Q: What is the target?

A: A phage head-tail adaptor from Rhizobiaceae, or possibly one domain of it.

Q: The binder is an 89-residue minibinder, and these are the sequences.

Target: MTGAGQLRERIALEARSMDDDGFGNTFPGGPFVAQFTAPARRQILRGDESVMNAKLTGVQTVVWTIRYQPAVIPMDNTWRVKDLRSGKLYNIVSVEPDERSAFVSIVCKSGINA

Starting binder: SSPLERRQYKMIKKLLEKIFEKFGISEEDREEIRREFDEQASKGRSPQYILIKLLNKFNKLGLSYKIRRAIGNILAALAREFEAEEAAQ

Modelled complex:
Amino acid sequence: MTGAGQLRERIALEARSMDDDGFGNTFPGGPFVAQFTAPARRQILRGDESVMNAKLTGVQTVVWTIRYQPAVIPMDNTWRVKDLRSGKLYNIVSVEPDERSAFVSIVCKSGINA
Amino acid sequence: SSPLERRQYKMIKKLLEKIFEKFGISEEDREEIRREFDEQASKGRSPQYILIKLLNKFNKLGLSYKIRRAIGNILAALAREFEAEEAAQ
């Protein structure tokens, strides 16, 4: 599906900085800070139901594919993707390695009119 | 699997036991994590694949965010070590 020469976009992988609730607990309550950037491919999930669902809900499911690097390991659904060309923001749903671990797919959701 | 990959599997297993002890992971959760490792290793998955899957499993255990982030950082450090070892091959 995705070949090495098709990573034509650039994204930032952002995590919230940690904050303190005043009782010694830390949580991801601060502003988002880019942890790394990467070349990526954007794939909009296709199919009649998927497109129709996005139009009805205003939320689009998008898969961002990047090459594996160790910096992907700590990523989870508290992180977000920022498309560096458009500035559009995507909430991460899951991080899925491919079977050969050359690429990592970042399943995301974003508002269509965001 | 290659001799390097078999060594990296052993390193992951050792690190998991240290994580379990350090963060007081329940025996039930330890077994769930061990099963995930064993399943992916039996399928011949790369150490990198396994580390991502293991973190996903840890993130579902209801641990505090501080602990989850610490575990993620520990696993990422091992992944960087693996990358350096592979570059030296």

Where is the site?

A: The binder's third and fourth helices cover a largely nonpolar patch around the target's Tyr68, Pro70, Ile73, Pro74, Val95 and Pro97, flanked by Met18 and the acidic Glu99. All structures and outcomes here come from computation, not measurement.

Q: How does the binder's Glu83Asp replacement fare against the starting design, the current lead?

A: It is predicted to fare worse. Glu83 packs on the target's Pro70, and the shorter aspartate may not reach as well, though no reliable pose emerges to confirm that.

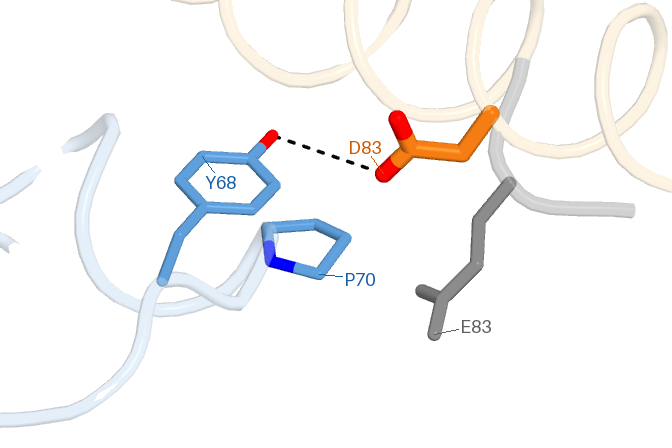
Glu83Asp near the target's Tyr68 and Pro70, with the old side chain gray, the new one orange and target residues blue. Here and below, any dashes link polar atoms that lie close in one sampled model; some don't hold up in repeat predictions, and the text doesn't count them.

Q: Does Arg80His make the binder less sticky?

A: No, about equally sticky in the prediction, so the lead stays. Histidine rests on the target's Pro70 as arginine does, suggesting that this contact doesn't require a long, charged side chain.

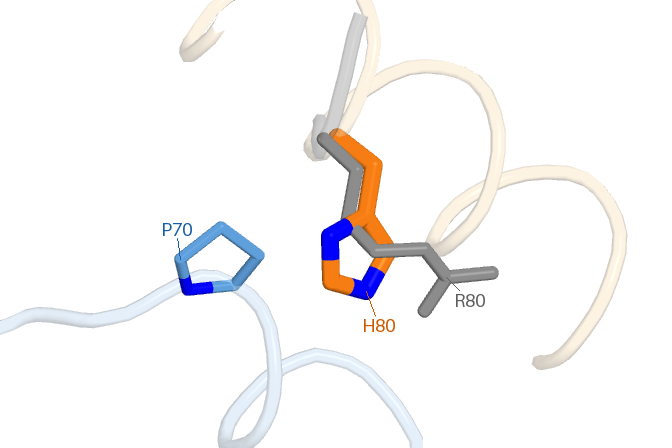
Arg80His beside the target's Pro70.

Q: Is Lys14Glu/Gln48Leu/Ala76Met an improvement?

A: No, a large predicted step backward, with no dependable pose. In the lead, Lys14 makes no steady contact, Gln48 lies on the target's Tyr68, and Ala76 on its Ile73 and Pro74. Methionine may crowd alanine's spot, but it isn't tested alone.

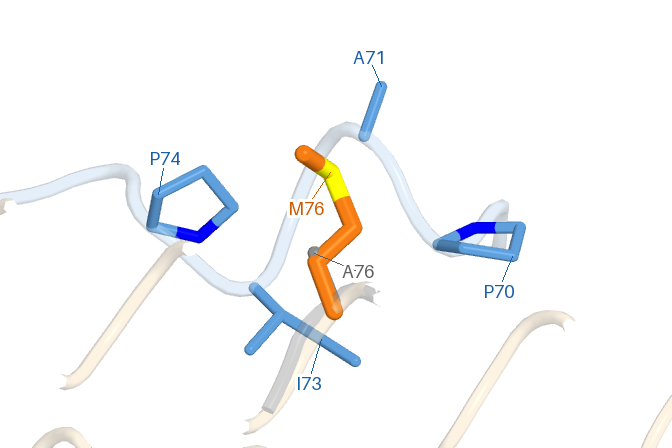
Ala76Met near the target's Pro70, Ile73 and Pro74.

Q: Is Ile52Phe/Tyr65Lys/Arg80Ala a stronger or weaker binder?

A: Much weaker, by prediction, and its placement is uncertain. Ile52 nestles centrally among the target's Tyr68, Ile73, Val95 and Pro97, where a rigid ring may not fit. Tyr65's contacts with the target's Met18, Pro28 and Thr78, and Arg80's with Pro70, are at stake too.

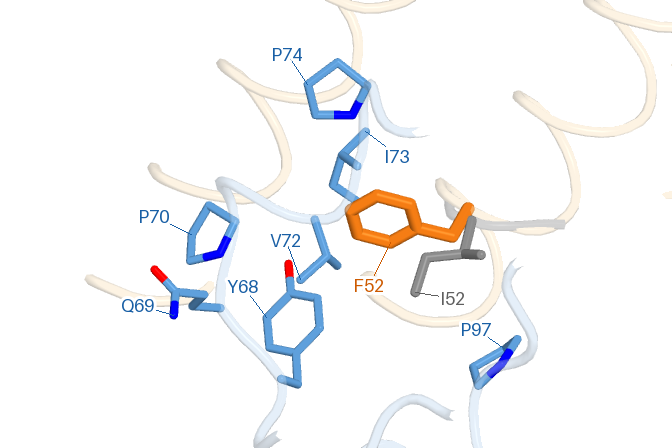
Ile52Phe overlaid on the earlier pose, near the target's Tyr68, Ile73 and Pro97.

Q: What is the effect of Arg45Met/Tyr49Gln/Asn59Asp/Arg69Gly?

A: Very unfavorable: predicted binding suffers, and no clear pose remains. The design gives up Arg45's salt bridge to the target's Glu99, Tyr49's ring against Pro97, Asp98 and Glu99, and Arg69's packing on Met18. It also puts an acid near the target's Asp76. Any of these could contribute.

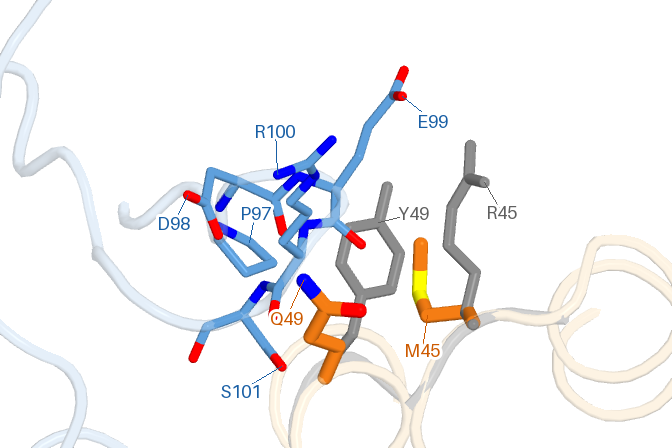
Tyr49Gln and Arg45Met overlaid on the earlier pose, near the target's Pro97, Asp98 and Glu99.

Q: What's the verdict on Arg69Trp?

A: Unfavorable, with weaker binding expected. Arginine's flexible chain lies against the target's Met18. A broad, stiff tryptophan may adapt less well, although its position can't be modelled confidently.

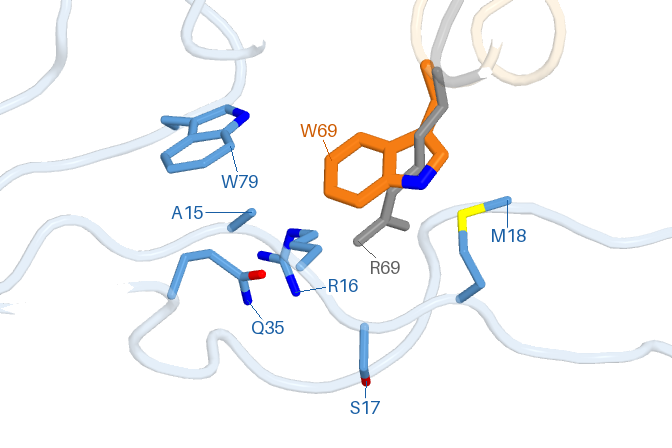
Arg69Trp near the target's Arg16 and Met18.

Q: How does Ser46Asp/Tyr49Ile/Leu75Tyr fare?

A: Far worse in the prediction, without a settled pose. In the lead, Ser46 hydrogen-bonds to the target's Ser101, and Leu75 grazes its Ile73. Adding a negative charge near the target's Asp98 and Glu99 while removing the Tyr49 ring that covers them is a plausible problem.

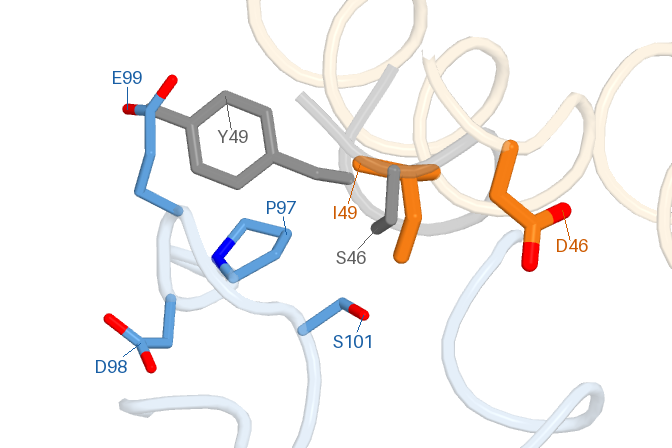
Tyr49Ile and Ser46Asp near the target's Pro97, Glu99 and Ser101.

Q: Is the binder less sticky with Gln48Ile/Ile52Phe/Leu55Gly/Arg80Lys?

A: Yes, it is computed to be far less sticky, and no trustworthy pose appears. Glycine removes the side chain packing on the target's Pro74, while the residues facing its Tyr68 and Pro70 also change. Phe52 is again suspect, but again has company.

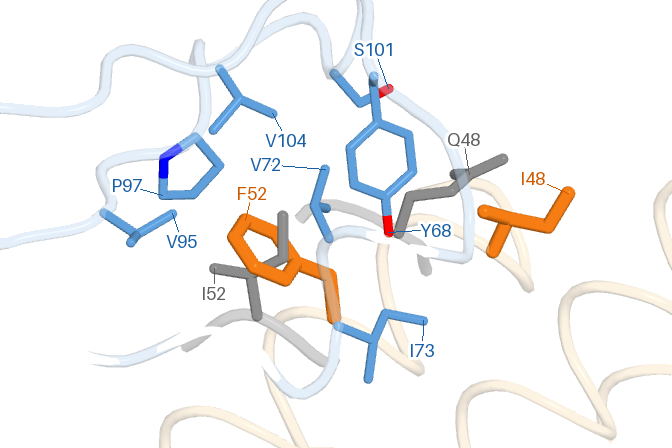
Ile52Phe and Gln48Ile near the target's Tyr68, Ile73 and Pro97.

Q: Is Asn56Gln an improvement on the current lead?

A: Yes, a predicted improvement, and it becomes the lead. Both amides hydrogen-bond to the backbone of the target's Val95, and glutamine's extra carbon may let the binder settle more comfortably. Tyr65 gains packing on the target's Phe27, though some packing on Ile73, Pro74 and Thr78 is lost.

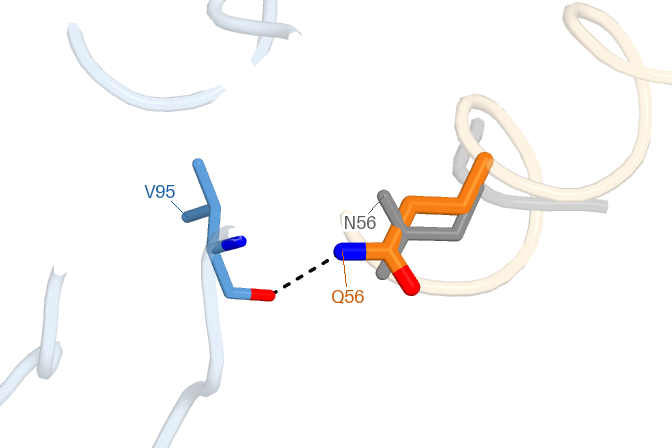
Asn56Gln beside the target's Val95.

Q: Is Leu55Met/Gly62Pro/Ala79Gly stronger or weaker?

A: Stronger, as modelled, so all three are carried forward. Met55 keeps leucine's contact with the target's Ile73 but not Pro74. Gly79 only skims Pro70 and Ile73, where alanine packed, and Pro62 sits in a loop without steady contact. Ile52 now packs on the target's Val72 and Ile73, perhaps reflecting a closer fit, though no single replacement can take the credit.

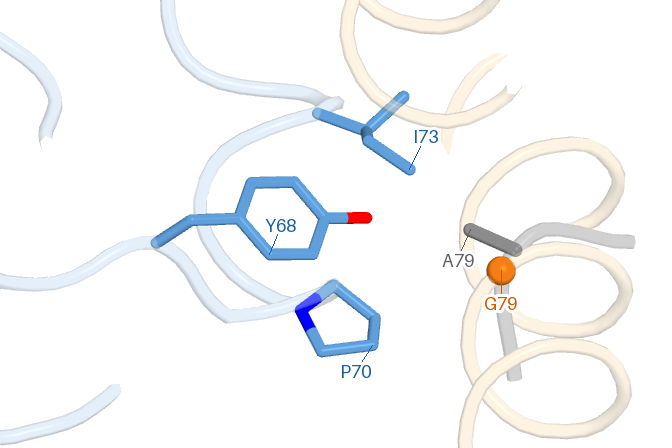
Ala79Gly near the target's Tyr68, Pro70 and Ile73.

Q: How would you characterize Leu51Lys/Leu75Val/Ala76Pro?

A: Strongly unfavorable for predicted binding. All three new residues pack on the target's Ile73, but contacts with its Val72, Phe27 and Ser101 disappear elsewhere. Lysine brings charge to a greasy spot and proline can distort a helix, so either might unseat the binder.

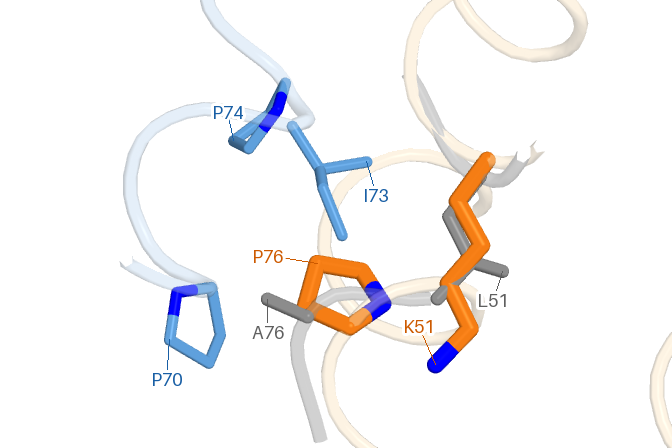
Ala76Pro and Leu51Lys near the target's Pro70, Ile73 and Pro74.

Q: And the verdict on Ser2Asn/Glu36Leu/Gln48Pro/Asn73Leu?

A: Favorable: binding is predicted to strengthen, making this the current lead. Only position 48 steadily touches the target, with proline packing on Tyr68 as glutamine did. Proline often suits the start of a helix and may steady this one. The contacts don't explain the gain, since Ser46's hydrogen bond and Ala76's packing on the target's Pro74 are lost.

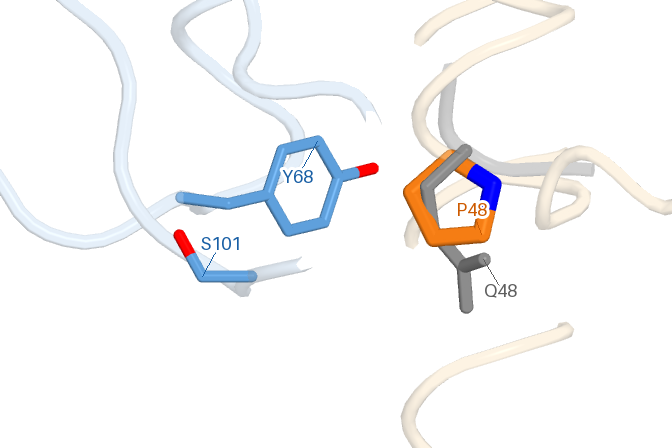
Gln48Pro near the target's Tyr68 and Ser101.

Q: How does Pro48Tyr/Asn59Val/Ala76Asp/Arg80His fare against that lead?

A: Far worse, by prediction, with the pose unresolved. His80 was tolerated earlier, so suspicion falls more on the others. Aspartate puts charge beside the target's nonpolar Pro70, Ile73 and Pro74, tyrosine adds bulk against its Tyr68, and valine replaces a residue brushing its Asp76.

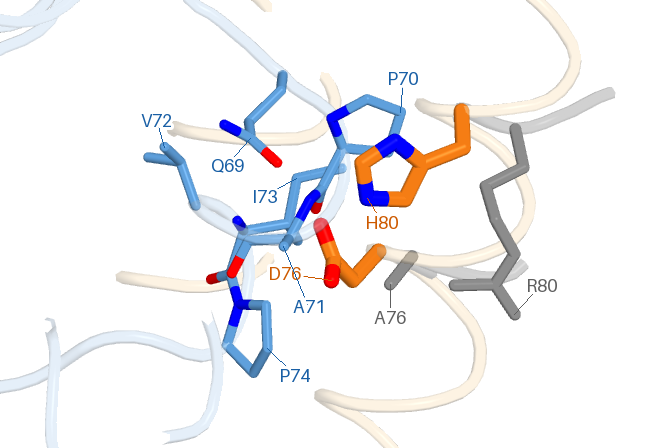
Ala76Asp and Arg80His overlaid on the earlier pose, near the target's Pro70, Ile73 and Pro74.

Q: Does Tyr49His/Ala76Asn/Gly79Ser reduce stickiness?

A: Yes, sharply in the prediction, leaving no convincing pose. Histidine offers less surface than tyrosine to the target's Pro97, Asp98 and Glu99. The binder's Ala76 and Gly79 lightly touch Pro70 and Ile73, where larger polar groups may find neither room nor partners.

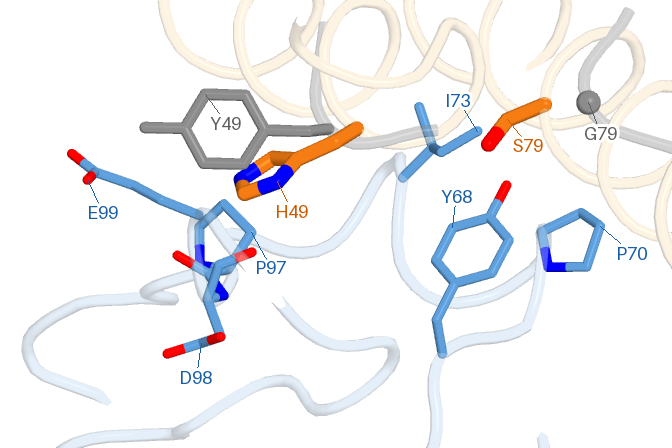
Tyr49His and Gly79Ser overlaid on the earlier pose, near the target's Pro70, Ile73 and Pro97.

Q: Does Arg80Asp improve on the lead?

A: No, it is a major predicted step backward. Aspartate still packs on the target's Pro70, but contacts with its Val72, Phe27 and Met18 vanish elsewhere. Since histidine was tolerated, the trouble may be the negative charge or short reach, more than the loss of arginine itself.

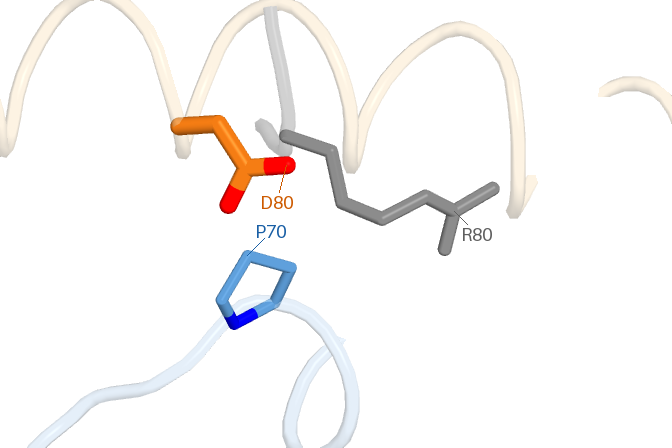
Arg80Asp beside the target's Pro70.

Q: Stronger or weaker with Gln56Tyr/Gly72Tyr/Leu75Ile/Glu83Leu?

A: Much weaker, as computed, and the binder can't be placed reliably. Tyr56 removes the amide that bonds to the target's Val95, and Tyr72 puts a ring where glycine skims Ile73 and Pro74. Crowding is plausible, but the other replacements, facing Ile73 and Pro70, may share the blame.

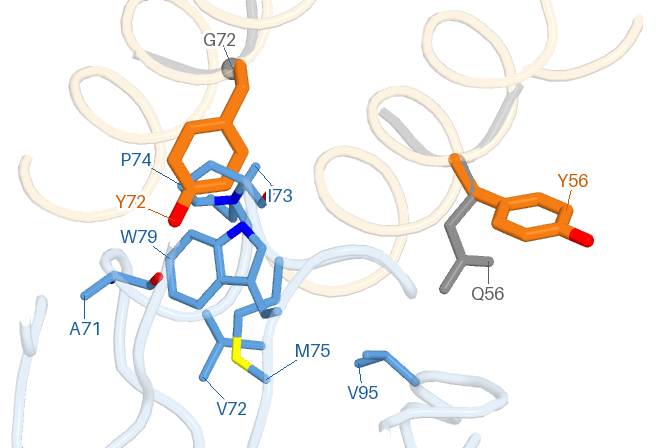
Gln56Tyr and Gly72Tyr overlaid on the earlier pose, near the target's Ile73, Pro74 and Val95.

Q: What effect does Leu51Arg/Lys66Ser/Leu75Met/Glu83Met have?

A: A very unfavorable one on predicted binding, despite new polar contacts. Arg51 hydrogen-bonds to the target's Tyr68, and Lys53 forms a salt bridge with its Glu96. Arg51 and Met75 pack on the target's Ile73, Met83 on Pro70, and Ser66 brushes Thr26. However, Ile52 loses the target's Val72 and Ile73, and that central packing may matter more.

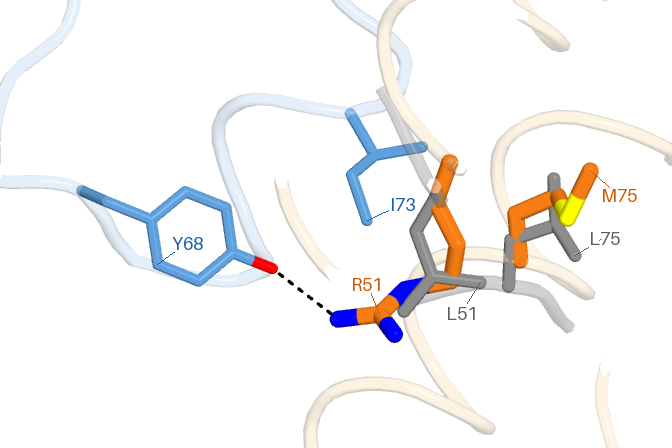
Leu51Arg and Leu75Met near the target's Tyr68 and Ile73.

Q: What's the verdict on Arg45Val/Pro48Gln/Tyr49Trp/Gln56Asn?

A: Unfavorable, with far weaker binding expected. Gln48 and Trp49 keep their predecessors' contacts, but Val45 cannot form the salt bridge to the target's Glu99, and Asn56 loses the bond to Val95. The binder shifts, pulling Ile52 off the target's Val72 and Ile73. New polar contacts, including Lys53 to the target's Glu99, apparently don't compensate.

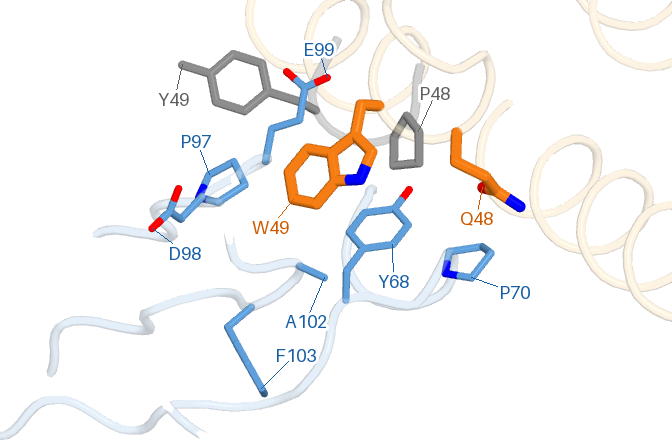
Tyr49Trp and Pro48Gln near the target's Tyr68, Pro97 and Glu99.

Q: How does Tyr65Asn fare?

A: About equally in the prediction, so the lead keeps tyrosine. Asparagine retains contact with the target's Pro28 but loses Met18 and Phe27, suggesting that the ring's packing there contributes little.

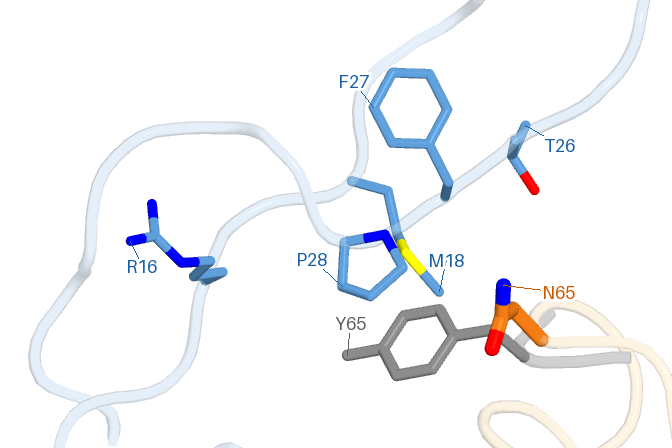
Tyr65Asn near the target's Met18, Phe27 and Pro28.

Q: Which design is best overall?

A: The one carrying Ser2Asn/Glu36Leu/Gln48Pro/Leu55Met/Asn56Gln/Gly62Pro/Asn73Leu/Ala79Gly. It is predicted to bind far better than the start, with a confidently modelled interface.

Final binder: SNPLERRQYKMIKKLLEKIFEKFGISEEDREEIRRLFDEQASKGRSPPYILIKLMQKFNKLPLSYKIRRAIGLILAALGREFEAEEAAQ

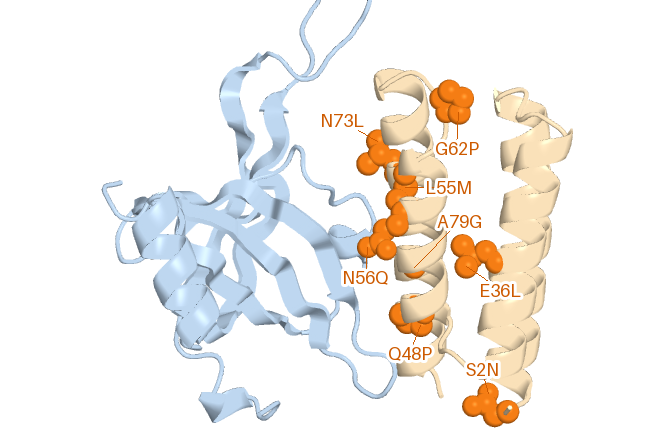
The final complex, with the target pale blue, the binder pale orange and side chains that differ from the start as orange spheres.

Q: What does this target want from a binder?

A: The predictions favor a nonpolar center, with the binder's Leu51, Ile52 and Met55 around the target's Ile73, and Pro48 on its Tyr68. Beside that, they favor Gln56 bonding to the target's Val95 backbone, Tyr49 covering its Pro97 through Glu99, and Arg45 pairing with Glu99. Small residues appear to suit binder positions 72, 76 and 79. At the edges, Arg69 suits the target's Met18, while Glu83 and Arg80 suit its Pro70, with histidine tolerated at 80. Position 65 accepts tyrosine or asparagine.

The clearest things to avoid in the binder are aspartate at 80 or 83 and tryptophan at 69. More tentatively, because these replacements come in groups, the predictions disfavor rings at 52 or 72, charge at 51 or 76, and polar contacts gained at the expense of central packing.